# Designing a nanobody against a Streptomyces bacteriocin

A tyrosine touched by all three CDR loops of the starting nanobody marks this site on the target, a lactococcin 972 family bacteriocin from Streptomyces.

Target sequence: MKRTAALVTATAVLTLGTGLTTPAFASTAAITTVRYGSTEAQLDNNPGNGAASWIWVWNPVKPAAVDYEDYNGNVHRLYVDAGHAATTQPPVDIWRIRACQYETNGIGYYFCGNWS

Starting nanobody: QVQLVESGGGLVQAGGSLRLACIASGRTFSNYNMAWFRQAPGKEREFVAAILWTEGTAYYGESVKGRFTISRDNAKNTVYLQMNRLKPEDTAVYFCAAQRRSSRRTIGIDDMDFWGQGTQVTVSS

The two are predicted to dock like this:
């Protein structure tokens, strides 16, 4: 599979009676998706499996990475080989990610898009 | 004080060519990776080209590959961007940037240590 992340299904919480809670759509898990070159990456701070956050990265043709930054300013990287996907579950919430693609022309470098 | 100053921007017809220069002062940049980024109105700044300090290895964004050439002249502390077969989509402010060699081997907007003020390139149809 090109992605290991399933579509996040919104969980509705309905309140019977006169009070209405926020619709499930307001509590829908917000998945951040970023792309750069052929790289696609995702962040979910509410993955529903008990983890604090979940990171995913994939590139069909080149080695790639996703950079992810926690709320303390630490930047981390998850690497993936060409044609594969990779995931990690950081023990903290992540406030932004960026997709990176590996390019080699002699010395290899990662080229990254903007943070999102 | 360290400065990067871009020049060579202007108005050009589609299909035309321009050569941008980035002159560095206040320090020698021969051991820095140098890059060009651009920002079109209403869009985020994006990578255009980079030239590594070792052997002049060059990298290009997909949209400019084959049309643009980055080069450097360390004796003049200058980096060039030769822009051929220009398209209206190339209209943007072009920024020169410099990065000290990094152990992470990464080029992106937040990975550059110095920026120029930019030069406008406008490509008319």

That tyrosine, target Y109, lies in a strand whose backbone pairs with the nanobody's CDR3. Numbering runs sequentially along each chain, without an antibody scheme. All structures and outcomes here are computed predictions, untested in the laboratory.

1. What comes of three CDR3 substitutions, R to K at position 105, I to P at position 109 and D to V at position 111? Binder R105 lies against target I107 and Y109, I109 grazes target N114, and D111 forms a salt bridge with target R98. Predicted affinity falls. The proline rests on N114, but lysine misses I107, the salt bridge disappears, and binder Y59 loses its hydrogen bond to target N105. Any of these losses could be responsible.

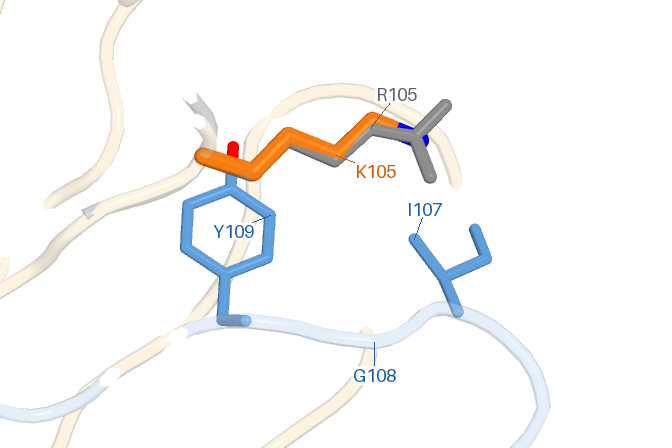
R to K at position 105, old side chain gray and new orange, with target I107, G108 and Y109 in blue. The close-ups each come from a single predicted structure, whose polar contacts are dashed; the text counts only contacts that most of the models share.

2. How does T to Y at position 106 fare? This CDR3 threonine hydrogen-bonds to target R77. Predicted binding is much weaker. Tyrosine keeps the bond and adds packing against target R77 and Y110, so the contacts do not explain the loss.

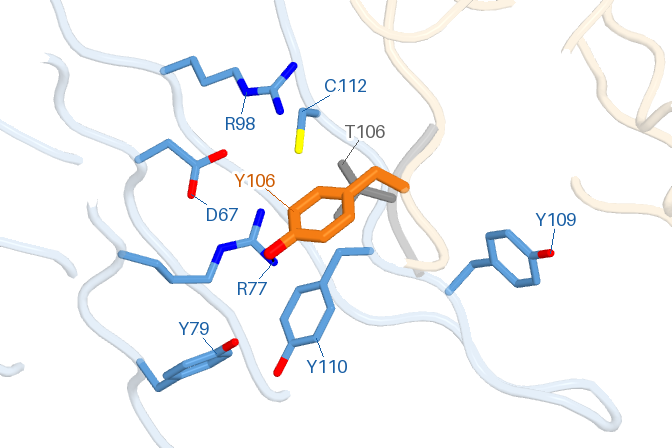
T to Y at position 106, near target R77, R98 and Y110.

3. Does I to L at position 107 matter? In CDR3, binder I107 touches target Y109 and F111 and pairs its backbone with target Y110 and C112. The modelled interface deteriorates sharply. Leucine makes the same contacts, but isoleucine's beta-branched shape may better support an extended backbone.

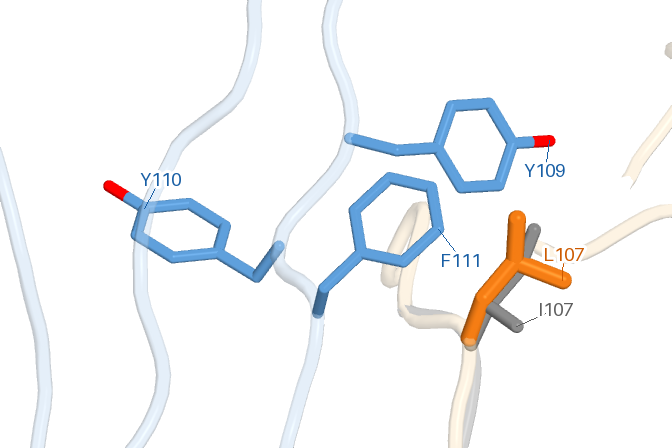
I to L at position 107, beside target Y109, Y110 and F111.

4. What about T to P at position 57, S to D at position 102 and R to G at position 105? Binder T57 in CDR2 touches target N105; in CDR3, S102 has no lasting partner and R105 lies against target I107 and Y109. Predicted affinity rises, and all three substitutions carry forward. Proline adds contact with target I107, a plausible source of the gain, though this round cannot separate the three. D102 remains unpartnered, and G105 keeps only the backbone bond to target Y110.

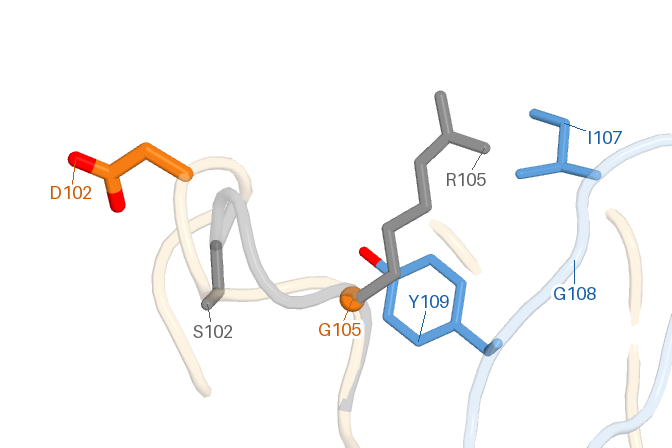
R to G at position 105 and S to D at position 102, with target I107, G108 and Y109.

5. How does CDR3 respond to T to S at position 106, I to F at position 107 and D to E at position 110? The old residues meet, respectively, target R77, the strand around target Y109, and target W115. Predicted affinity falls steeply, and the nanobody cannot be placed reliably. Phenylalanine may crowd the paired strands, but the blame cannot be apportioned.

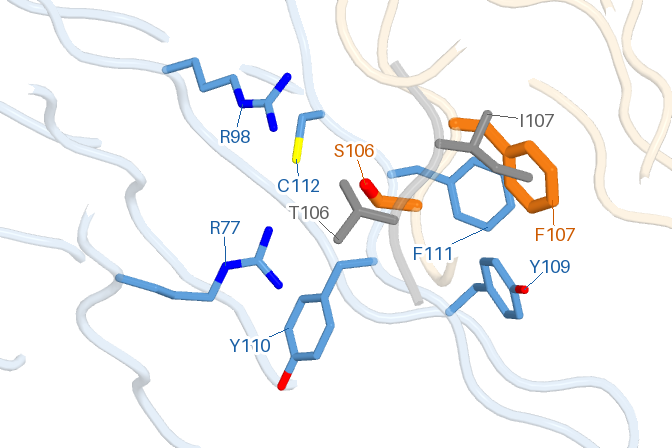
T to S at position 106 and I to F at position 107, overlaid on the earlier pose near target R77, Y109 and F111.

6. What follows from N to D at position 33, Q to F at position 99 and D to F at position 110? Binder N33 in CDR1 hydrogen-bonds to target Y109; in CDR3, Q99 brushes that tyrosine, and D110 bonds to and rests against target W115. Predicted binding is far weaker, with no trustworthy arrangement to inspect. One possible cause is that phenylalanine's side chain cannot hydrogen-bond to W115.

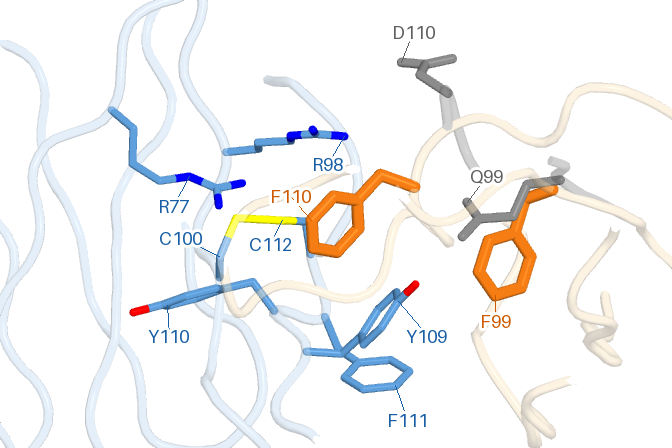
D to F at position 110 and Q to F at position 99, overlaid on the earlier pose near target R98, Y109 and F111.

7. What happens with Y to H at position 59, G to Y at position 105 and T to M at position 106? Binder Y59 in CDR2 spans target E103, T104, N105 and F111 and bonds to the backbone of target I107. Binder G105 and T106 bond to target Y110 and R77, respectively. The modelled interface deteriorates badly, leaving the new contacts uncertain. Histidine may be too short to replace tyrosine, and methionine lacks threonine's hydroxyl.

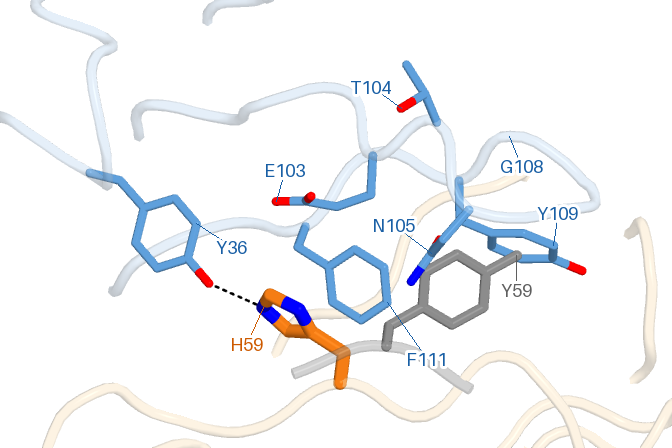
Y to H at position 59, among target E103, T104, N105 and F111.

8. What does D to V at position 110 do alone? This CDR3 aspartate lies against target W115 and hydrogen-bonds to it. There is a large fall in predicted affinity, and no dependable pose emerges. Since the variants with glutamate or phenylalanine here also fare poorly, a short hydrogen-bond acceptor is probably needed.

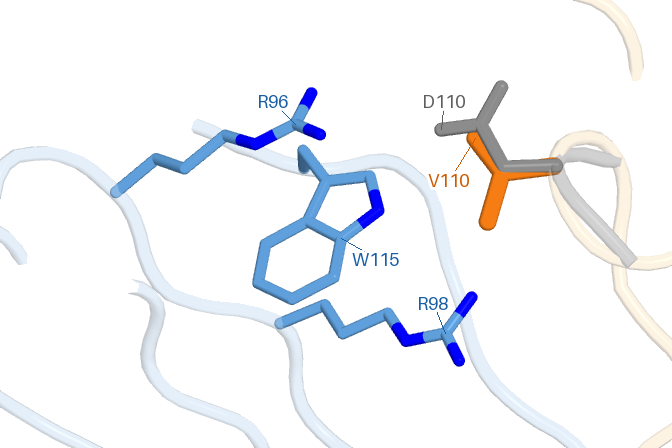
D to V at position 110, overlaid on the earlier pose near target R96, R98 and W115.

9. Does P to T at position 57, restoring the starting CDR2, make a difference? Binder P57 touches target N105 and I107. Predicted binding is weaker, so proline stays. Threonine reaches only N105; proline may help through its nonpolar ring or by stiffening the loop.

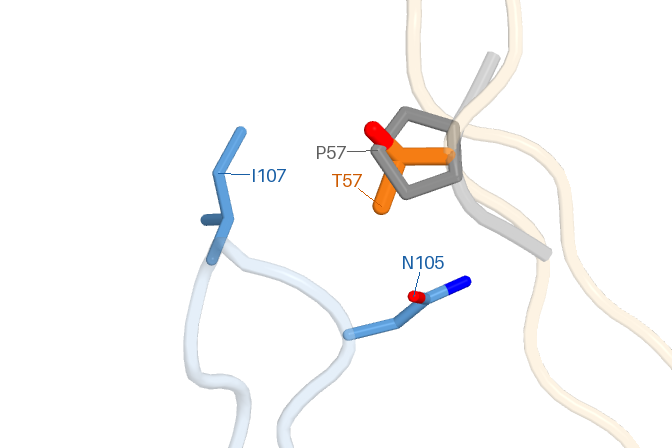
P to T at position 57, beside target N105 and I107.

10. How about L to Y at position 52? This CDR2 leucine nestles against target I107 and Y109. Predicted affinity falls a long way, and the nanobody's placement becomes uncertain. The larger, rigid ring probably does not fit where leucine does.

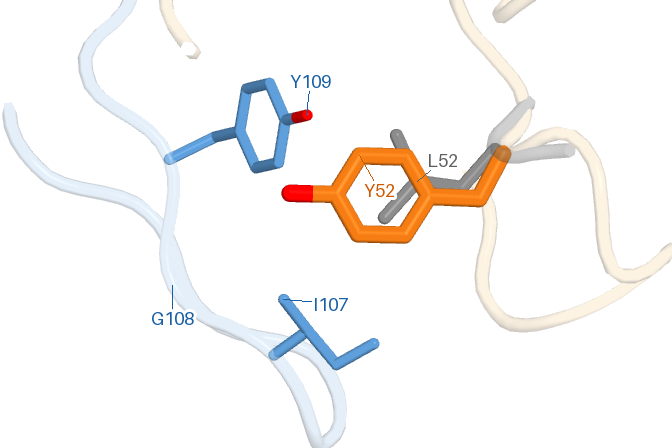
L to Y at position 52, overlaid on the earlier pose near target I107, G108 and Y109.

11. What is the effect of N to D at position 33 by itself? The CDR1 asparagine hydrogen-bonds to target Y109. The modelled interface deteriorates greatly. Aspartate keeps the bond and presses against Y109, but binder Y59 loses contact with target T104 and its bond to target I107. A charge may be costly to shield from water here, and could shift the binder.

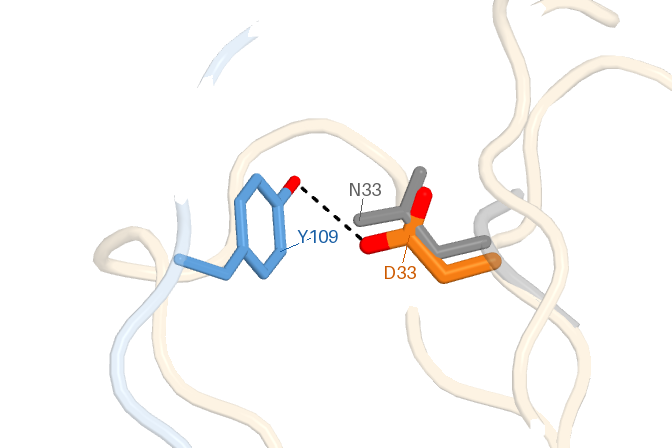
N to D at position 33, beside target Y109.

12. And I to P at position 109, without its companions from the first round? In CDR3, binder I109 only grazes target N114. Predicted binding is stronger, making this the best design so far. Proline lightly touches target C112, G113 and N114, and binder framework residue R45 gains a backbone hydrogen bond to N114. The ring may steady the loop, and the first round's loss probably stems from the other substitutions.

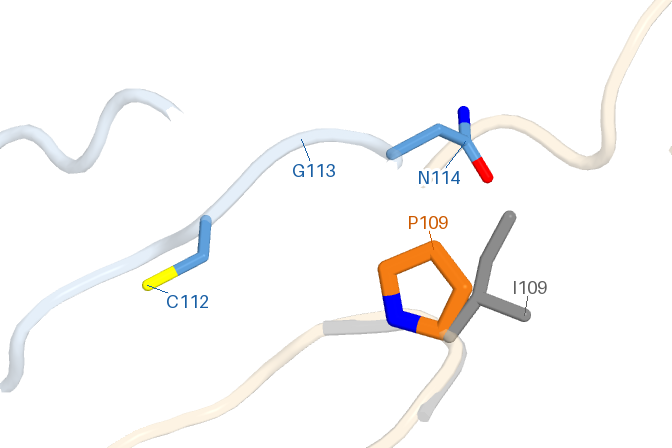
I to P at position 109, near target C112, G113 and N114.

13. Where do N to S at position 33, L to Q at position 52 and A to M at position 58 lead? Binder N33 bonds to target Y109; in CDR2, L52 touches target I107 and Y109, and A58 bonds through its backbone to target N105. Predicted affinity falls heavily, without a reliable structure. Serine may not reach Y109, and polar glutamine may ill suit the nonpolar patch, but neither is tested alone.

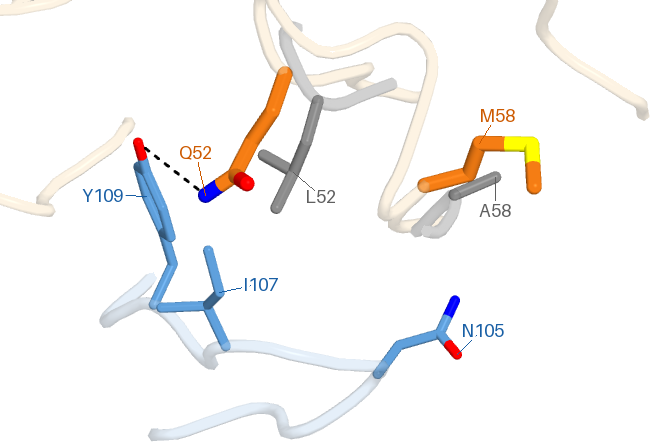
L to Q at position 52 and A to M at position 58, with target N105, I107 and Y109.

14. What does G to R at position 105, returning to the original CDR3 residue, bring? Binder G105 makes only a backbone bond to target Y110. The modelled interface improves, and arginine is kept. It preserves that bond and again lies against target I107 and Y109, probably using its long hydrocarbon stem. The fourth round's gain thus seems to come despite the glycine.

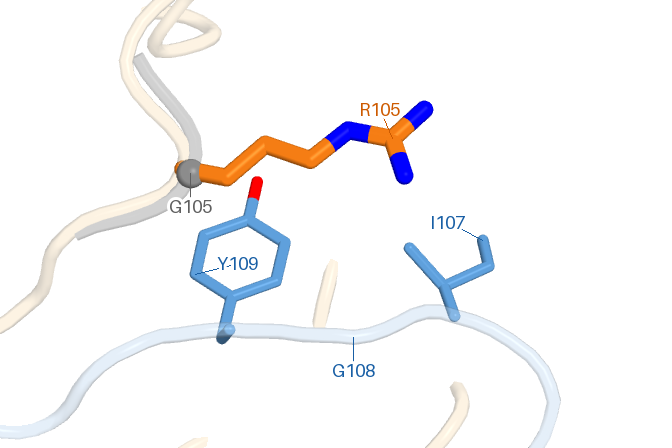
G to R at position 105, beside target I107, G108 and Y109.

15. How does CDR2 take A to L at position 50, L to M at position 52 and Y to T at position 59? Binder A50 skims target F111, L52 touches target I107 and Y109, and Y59 covers target E103 to N105 and F111. Predicted binding is much weaker, and the geometry is too uncertain to assign contacts. Losing the broad tyrosine ring is one likely contributor.

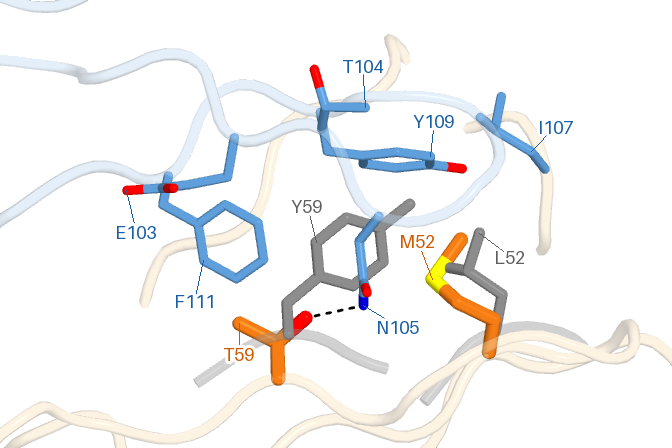
Y to T at position 59 and L to M at position 52, with target E103, N105, Y109 and F111.

16. What results from T to I at position 54, E to G at position 55 and R to G at position 105? Neither CDR2 residue has a lasting target contact, while binder R105 lies against target I107 and Y109. Predicted affinity falls sharply. Binder I54 now touches target I107, but G105 retains only its backbone bond. Losing the arginine probably accounts for part of the fall, and glycine at position 55 may loosen CDR2.

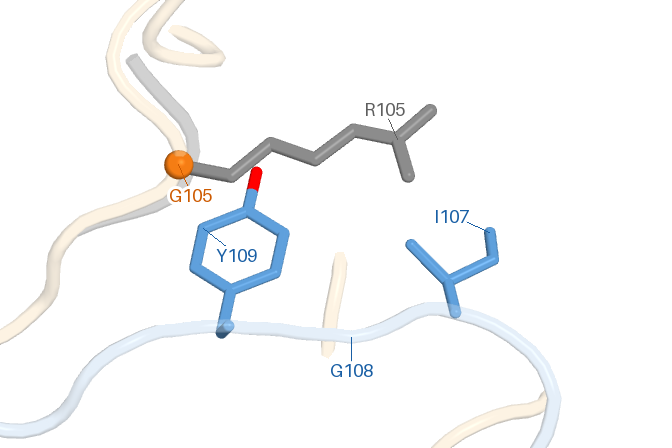
R to G at position 105, near target I107, G108 and Y109.

The best design overall comes from round 14, with a confidently modelled interface and far stronger predicted binding than the start. It carries T to P at position 57, S to D at position 102 and I to P at position 109. Each proline is supported by a single-substitution comparison, whereas D102 is never tested alone.

Final nanobody: QVQLVESGGGLVQAGGSLRLACIASGRTFSNYNMAWFRQAPGKEREFVAAILWTEGPAYYGESVKGRFTISRDNAKNTVYLQMNRLKPEDTAVYFCAAQRRDSRRTIGPDDMDFWGQGTQVTVSS

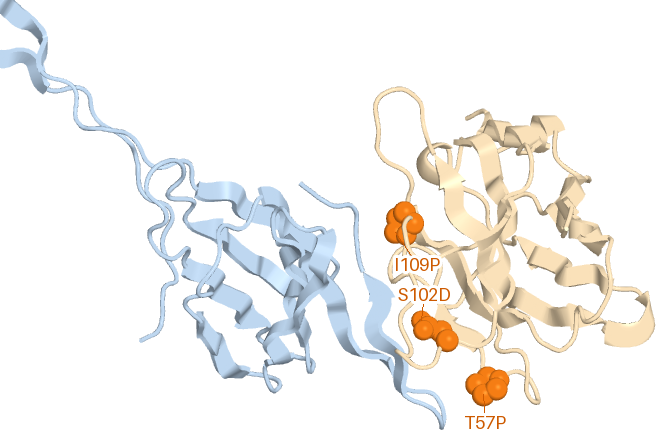
The final complex, target pale blue and binder pale orange, with side chains that differ from the start as orange spheres.

The predictions favor a binder that pairs its CDR3 backbone with target Y110 and C112 and covers the neighboring target I107, Y109 and F111. On the binder, that means a long arginine at 105, beta-branched isoleucine at 107, leucine at 52 and a broad tyrosine at 59. They also favor compact polar partners: neutral N33 for target Y109, T106 for target R77, D110 for target W115 and, less certainly, D111 for target R98. Prolines suit binder positions 57 and 109, where contact is light. The things to avoid are aromatic bulk at 52 or 106, a negative charge at 33, leucine at 107, glycine at 105 and a nonpolar side chain at 110.